The target is a bacterial Lon N-terminal domain-containing protein.

Target sequence: MELPREVPVMTLPSAILFPQAMLPLYIFEPRYQRMLSDALGSHRMFSVAMQKPGRTRETPCNVAGLGLIRASVARKDGTSNLVLQGIARVELAETVRYKPYRVNRIRALESTTTDSVAVDALTVKVLELVSERLEQGFELPLHVLKKLGQMEDLDPNDLPPDFLVKQGIETLAKRNNPDEIADLVSWTLLSSSQERQLLLETINLETRLKHLIHFLMAEIRRQGKDRNK

Starting minibinder: MTKEQKEFEKELRKILLELMKGKNPEKVFEEFISLLLRYFSSSSNSSSSDSSDSYEAFSRNFSRSEQIYMKVFVIYYHALKKQ

This is the structural model for those sequences.
């Protein structure tokens, strides 16, 4: 898929769109209703950018997620529900216009790596932390444990949601794609928008995985304190 | 949860099971999109004056469980799709 040279920009205080992820949105502001109508009649893409904190103006961060509209339903009152699929990291270059909604030129940002052995080791550490993070707070029924010991197929109706997330990430890991692991783990397990934005901005995969490990360790520490209270 | 939310969660779990059992991931993804379209068409959005952003407003209309199952579906889709 060829990316447009310029796209609309939706600036939000706390939403981050990673590649491969899905971001649901309720569109109610008139400027964004116009943006959506225009995009649906054209390439069906717009960027989601986190607003820079501490600013009085709506200033987007320089790195954003480019989204493709996968589902959209308009209502009689002009509001819509939609889901974006993240397709790329982009740098927001020149602002082409601000009204009726922001449009920027974009440049696609591809992940980089300098040391594939280090990336593999960091990925193993991420998976260990994901398992630790998600195993807290669920207990598997005995019949599920028996199925796991016998390597039988599991019915998702029998399983806690956190177990399904863990199993999904472990299955994803079999593809040996550390970039997907970094982004989909960040999307599913990091609660802080500032943490997620840092990971979106971090193009070097080794560095991104190091940040993710740090943030996962912090999440695990917070979770342990909540259990001890 | 509303009746609509319970039905959405049930259908999403069913679609997830199809994916886990090896149904073609692209066909299952199309079913997922169709489910979202039906749910968006049938659910009421509450226009809240307390909400200042489109993501926060959407999140109030979906249960925590539904949000988790949507993420699980997307993870399994990427895990099982062909390269």

Every structure and change in binding described here is computed, not measured.

The starting design is our first reference, the best design so far. Its Ser41, in helix 2, only grazes the target's Val73 and Arg75. What verdict would you give serine 41 to valine?

Prediction: favorable; binding goes up. Val41 rests against the target's Val73 and Asn81, and its backbone hydrogen-bonds to Arg75. A branched, nonpolar side chain probably fills this spot better. This design becomes the reference.

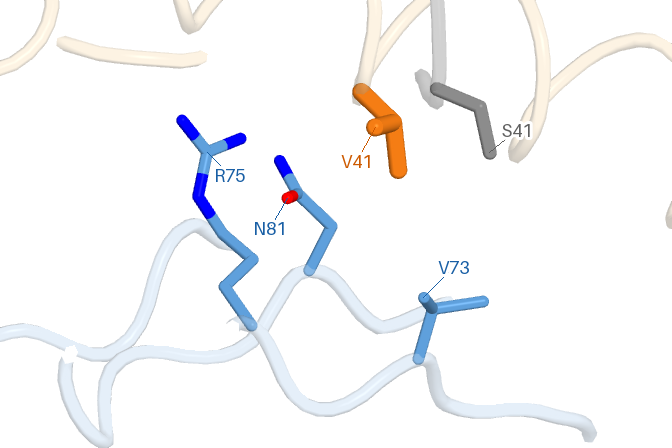
Serine 41 to valine near target Val73, Arg75 and Asn81, with the old side chain gray, the new one orange and target residues blue. The close-ups each come from a single predicted structure, whose polar contacts are dashed; the text counts only contacts that most of the models share.

The binder's loop residue Ser51 brushes target Phe28, while Tyr55, in helix 3, lies against Ala15 and Leu23. What's the binding verdict on serine 51 to phenylalanine with tyrosine 55 to glutamate?

Prediction: unfavorable, with weaker binding. Phe51 meets the target's Tyr26 and Phe28, but Glu55 only skims Ser14. Losing an aromatic ring from a nonpolar patch may outweigh the gain.

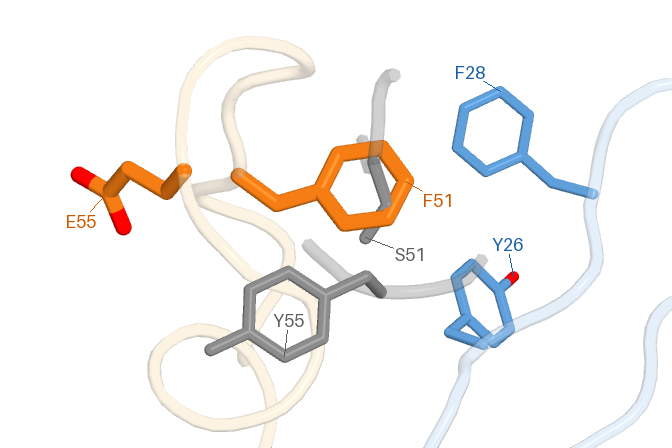
Serine 51 to phenylalanine and tyrosine 55 to glutamate, with target Tyr26 and Phe28.

In binder helix 4, Tyr76 touches and hydrogen-bonds to target Gln167 and Gly168. Suppose we change tyrosine 76 to phenylalanine. Would this make a poorer binder?

Prediction: no, about as good as before. Phe76 keeps both contacts without the hydrogen bonds, so the hydroxyl seems dispensable. A tie leaves the reference unchanged.

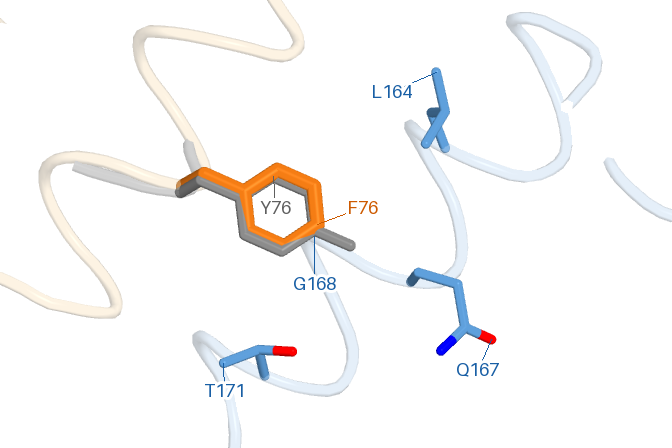
Tyrosine 76 to phenylalanine, with target Leu164, Gln167, Gly168 and Thr171.

In the same helix, Lys71 lies along target Trp187 and Thr188, hydrogen-bonding to the Trp187 backbone. Does lysine 71 to proline, with tyrosine 76 to serine at the Gln167 and Gly168 contact, strengthen or weaken the complex?

Prediction: it weakens it greatly. Pro71 touches the target's Thr188 and Leu189, and Ser76 finds no lasting partner. Proline may distort the helix, and serine gives up the ring's surface; either could be responsible.

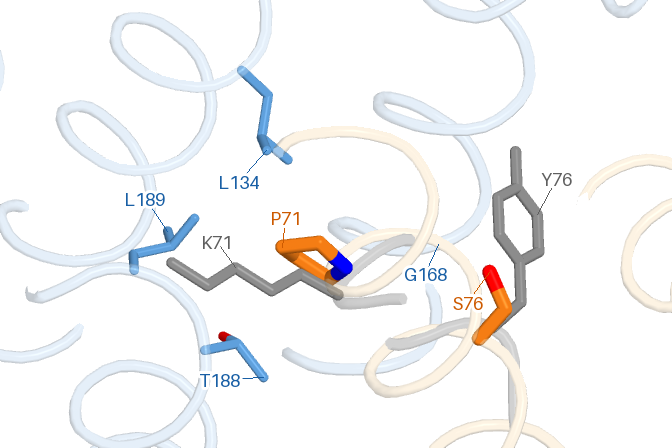
Lysine 71 to proline and tyrosine 76 to serine, with target Gly168, Thr188 and Leu189.

Leu17, in binder helix 1, contacts target Pro156, and the loop's Asp53 contacts target Leu12 and Pro13. How would you judge leucine 17 to methionine with aspartate 53 to leucine?

Prediction: neutral; binding is flat. Met17 keeps Pro156 and adds target Asp155, while Leu53 moves to Glu29. The binder's Ser54 trades backbone bonds with target Tyr26 for bonds with Phe28 and Glu29, perhaps an even exchange.

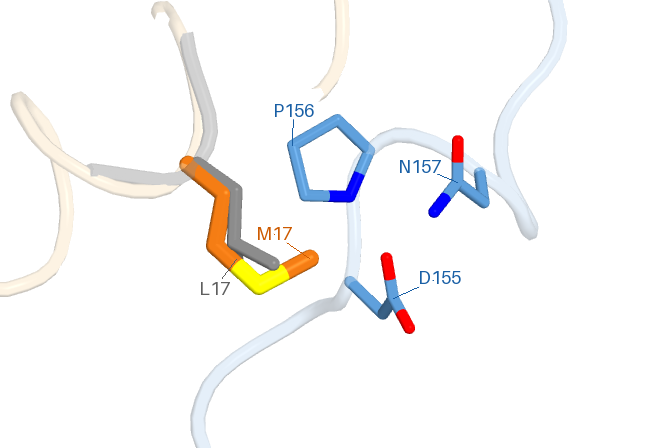
Leucine 17 to methionine, with target Asp155, Pro156 and Asn157.

Ile33, in binder helix 2, touches target Met22. The loop's Ser54 touches target Met10 and Leu25 and pairs backbones with Tyr26. What's the verdict on isoleucine 33 to glutamine with serine 54 to threonine?

Prediction: unfavorable; weaker binding. Gln33 hydrogen-bonds to target Arg70, which loses its salt bridge with binder Glu30. Thr54 drops the pairing and only brushes Leu12 and Phe28. Losses at either site could explain the decline.

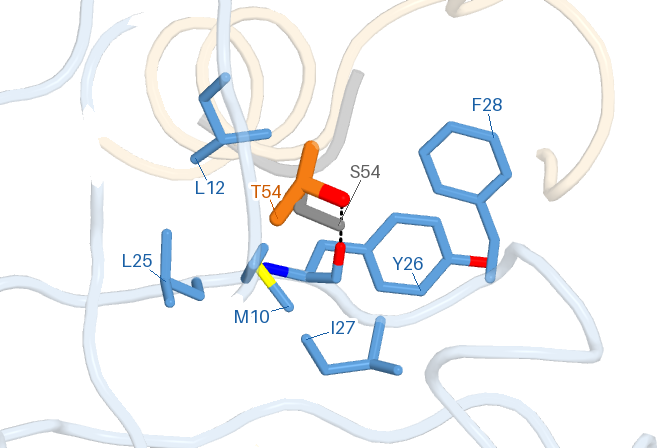
Serine 54 to threonine, with target Met10, Leu12, Leu25, Tyr26 and Phe28.

Ile68, in binder helix 4, leans on target Pro161. With isoleucine 68 to threonine, would binding suffer?

Prediction: no, it stays about level. Thr68 still reaches Pro161, so a smaller, uncharged side chain apparently suffices.

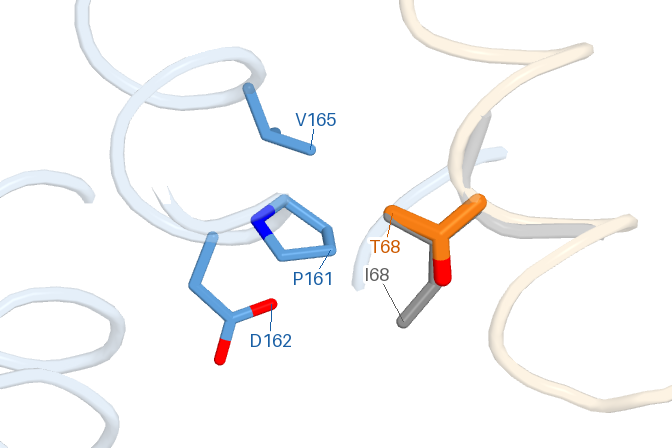
Isoleucine 68 to threonine, with target Pro161, Asp162 and Val165.

Further along that helix, Ile75 nestles against target Gly168, Ile169 and Thr188. His78 touches target Gln20 and Leu184, with hydrogen bonds to Gln20 and, through its backbone, Arg175. Does isoleucine 75 to glutamine with histidine 78 to arginine strengthen or weaken the complex?

Prediction: it weakens it severely. The binder's placement is too uncertain to read new contacts. Burying a polar amide in place of isoleucine could be costly, but this step cannot separate the two mutations.

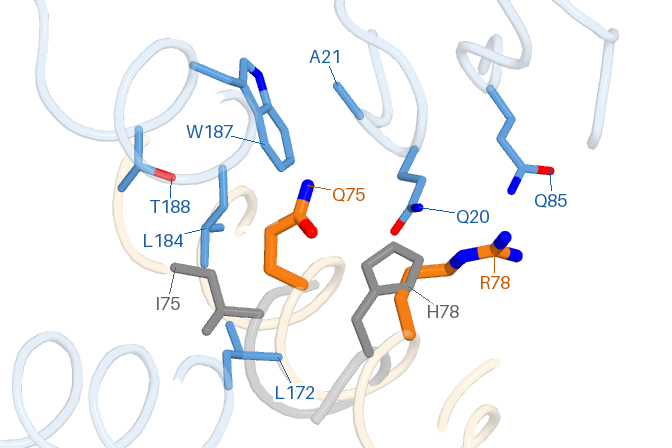
Isoleucine 75 to glutamine and histidine 78 to arginine, with target Gln20, Leu172, Leu184, Trp187 and Thr188.

Asn45, in binder helix 2, hydrogen-bonds to target Arg75. What verdict would you give asparagine 45 to aspartate?

Prediction: neutral; binding holds steady. Asp45 forms a salt bridge with Arg75, which may be worth little more than the hydrogen bond once competition from water is counted.

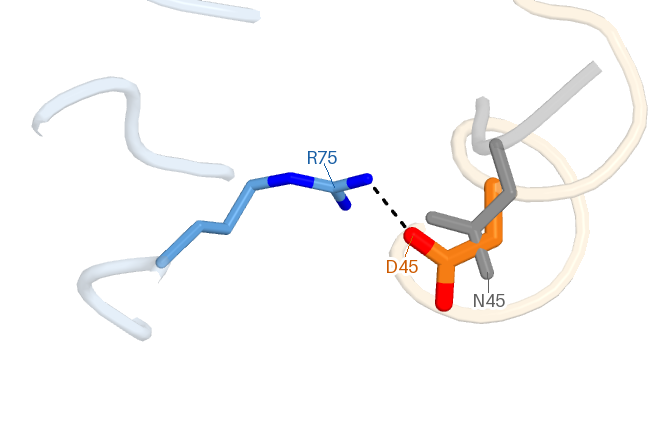
Asparagine 45 to aspartate, with target Arg75.

Leu80, at the end of binder helix 4, just reaches target Thr171. What's the binding verdict on leucine 80 to phenylalanine?

Prediction: indifferent, with no real change. Phe80 makes fuller contact with Thr171, but probably sits too near the rim to matter much.

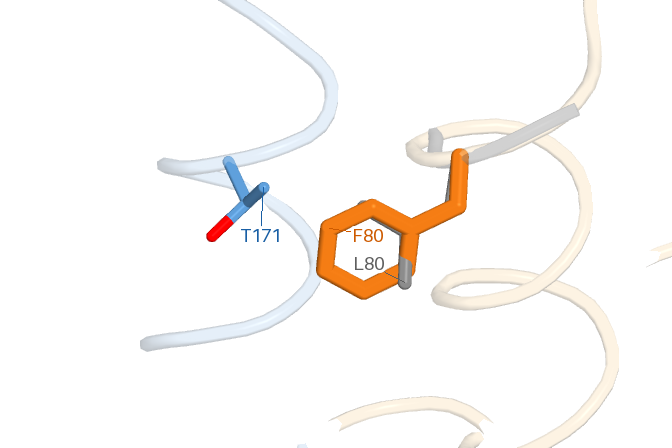
Leucine 80 to phenylalanine, with target Thr171.

Return to the binder's Val41, against target Val73 and Asn81, and Lys71, against Trp187 and Thr188. Suppose we combine valine 41 to threonine with lysine 71 to phenylalanine. Is the binder poorer?

Prediction: yes, poorer. Thr41 hydrogen-bonds to Asn81 but loses valine's packing and its backbone bond to target Arg75. Phe71 keeps both neighbors without the bond to Trp187. This fits a nonpolar preference at 41, though either mutation may contribute.

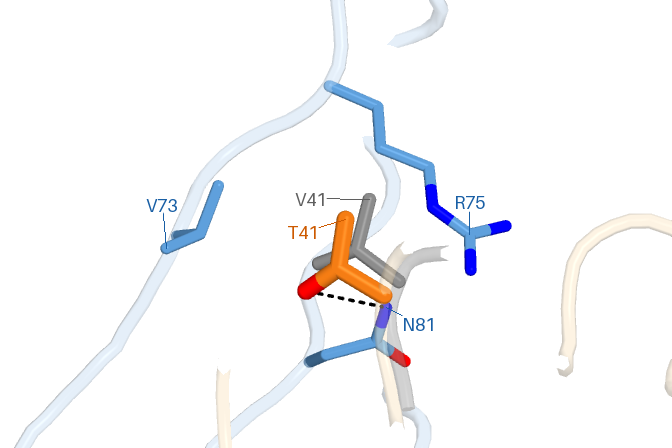
Valine 41 to threonine, with target Val73, Arg75 and Asn81.

Ala57, in binder helix 3, sits against target Tyr26. Does alanine 57 to valine strengthen or weaken the complex?

Prediction: it weakens it. Val57 touches target Pro24, Leu25 and Tyr26 and gains a backbone bond to Pro24, gains that don't explain the result. Its bulk may shift the binder, whose Ile33 leaves target Met22 while Leu37 leaves Ser72 and Asn81.

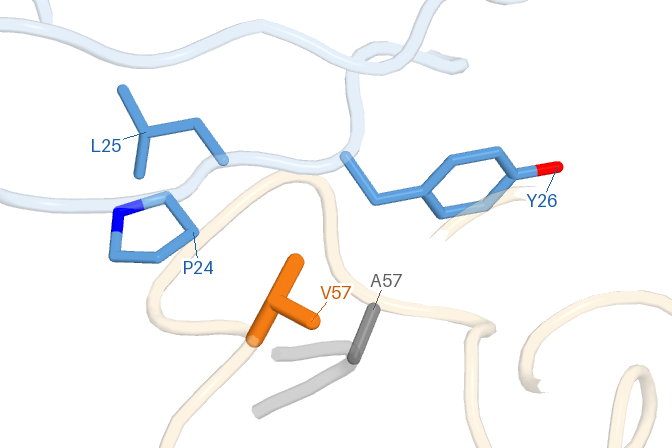
Alanine 57 to valine, with target Pro24, Leu25 and Tyr26.

Glu30, in binder helix 2, forms a salt bridge with target Arg70, and Ala79, in helix 4, tucks against Thr171 and Leu172. How would you rate glutamate 30 to phenylalanine with alanine 79 to glutamine?

Prediction: unfavorable; binding goes down. Phe30 makes no consistent contact, and Gln79 keeps only Thr171. The lost charge pair, crowding at 79, or both may be the cause.

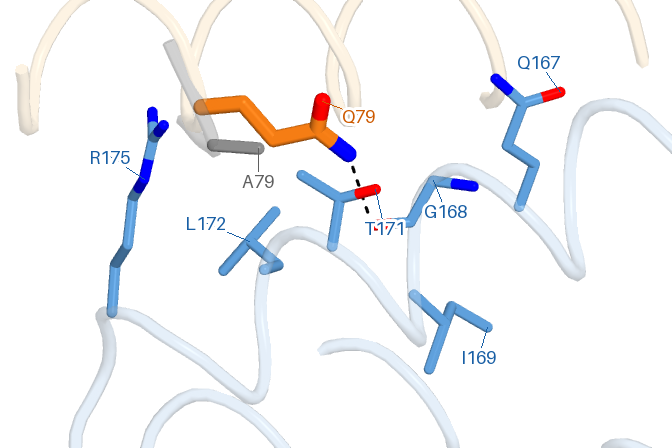
Alanine 79 to glutamine, with target Gly168, Thr171, Leu172 and Arg175.

Ser44, in binder helix 2, hydrogen-bonds to target Asn81, while His78 engages target Gln20, Arg175 and Leu184. What's the verdict on serine 44 to phenylalanine with histidine 78 to phenylalanine?

Prediction: indifferent; binding is much the same. Phe44 lies against target Tyr26. Phe78 keeps histidine's neighbors but not its hydrogen bonds to Gln20. Nonpolar contact may compensate for the lost bonds.

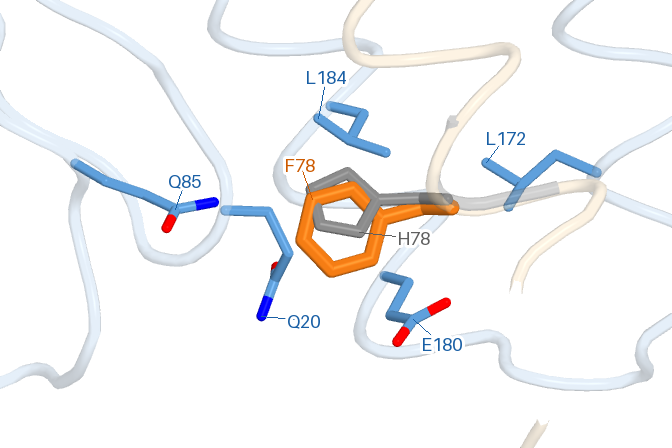
Histidine 78 to phenylalanine, with target Gln20, Leu172, Glu180 and Leu184.

The binder's Ile68 contacts target Pro161, and its Ile75 contacts Gly168, Ile169 and Thr188. Suppose we make isoleucine 68 to glutamate and isoleucine 75 to threonine. Would binding be poorer?

Prediction: yes, it would. Glu68 keeps Pro161 but brings a negative charge near target Asp162, and Thr75 no longer reaches Thr188. Repulsion and a less well filled nonpolar site are both plausible costs.

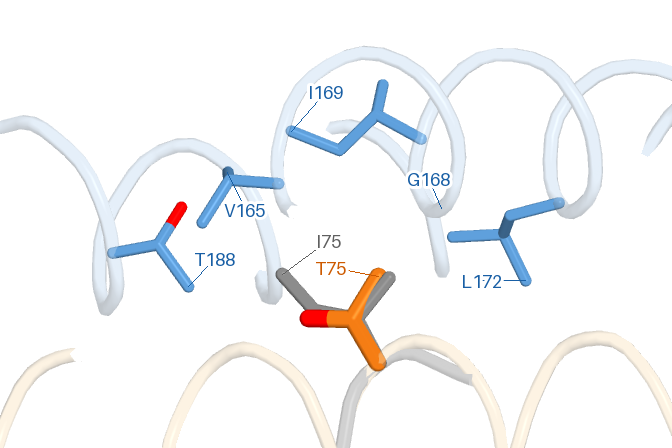
Isoleucine 75 to threonine, with target Val165, Gly168, Ile169, Leu172 and Thr188.

The binder's Ser54 touches target Met10 and Leu25 and pairs with the Tyr26 backbone; His78 contacts Gln20, Arg175 and Leu184. Does serine 54 to proline with histidine 78 to arginine strengthen or weaken the complex?

Prediction: it strengthens it. Pro54 keeps those partners and adds target Leu12 and Tyr32, perhaps also stiffening the loop. Arg78 retains Gln20 and Leu184 and forms a salt bridge with target Glu180. Neither earns sole credit, but arginine's fit here suggests that Gln75 was the main trouble in their earlier pairing. This design becomes the reference.

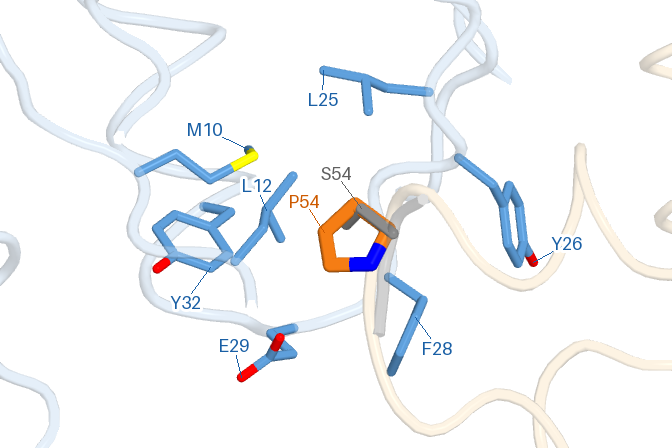
Serine 54 to proline, with target Met10, Leu12, Leu25, Tyr26 and Tyr32.

The best design overall carries serine 41 to valine, serine 54 to proline and histidine 78 to arginine. It is predicted to bind better than the start, with a confidently modelled interface.

Final sequence: MTKEQKEFEKELRKILLELMKGKNPEKVFEEFISLLLRYFVSSSNSSSSDSSDPYEAFSRNFSRSEQIYMKVFVIYYRALKKQ

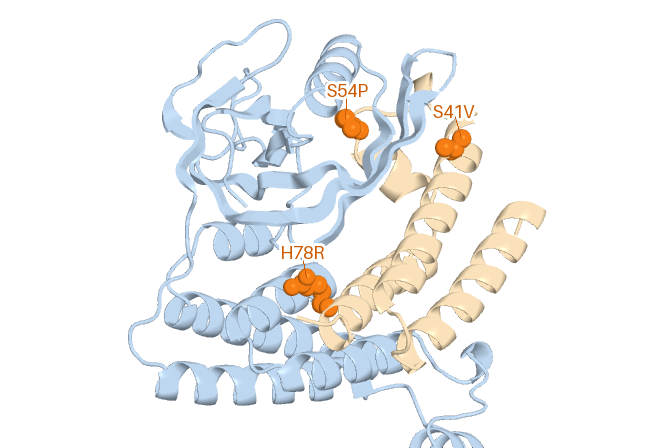
The final complex, target pale blue and binder pale orange, with side chains that differ from the start as orange spheres.

So what does this target want? Along its strands, the predictions favor nonpolar binder side chains: valine at 41 against target Val73, a small alanine at 57 against Tyr26, and probably proline at 54 and tyrosine at 55 near Leu25. The binder's Leu37 and Phe40, never varied, also carry this part of the modelled interface.

Along binder helix 4, they favor isoleucine at 75, an aromatic ring at 76, and lysine at 71 and alanine at 79 left in place. Binder Arg78 and Glu30 meet opposite charges at target Glu180 and Arg70. Much of this rests on paired mutations, so individual contributions remain uncertain.

The predictions argue against extra bulk at 57 and, more tentatively, against polar residues at 33, 41 and 75, proline within helix 4, and negative charge at 55 or at 68 near target Asp162. An added contact alone, as at 57 and 80, does not ensure stronger predicted binding.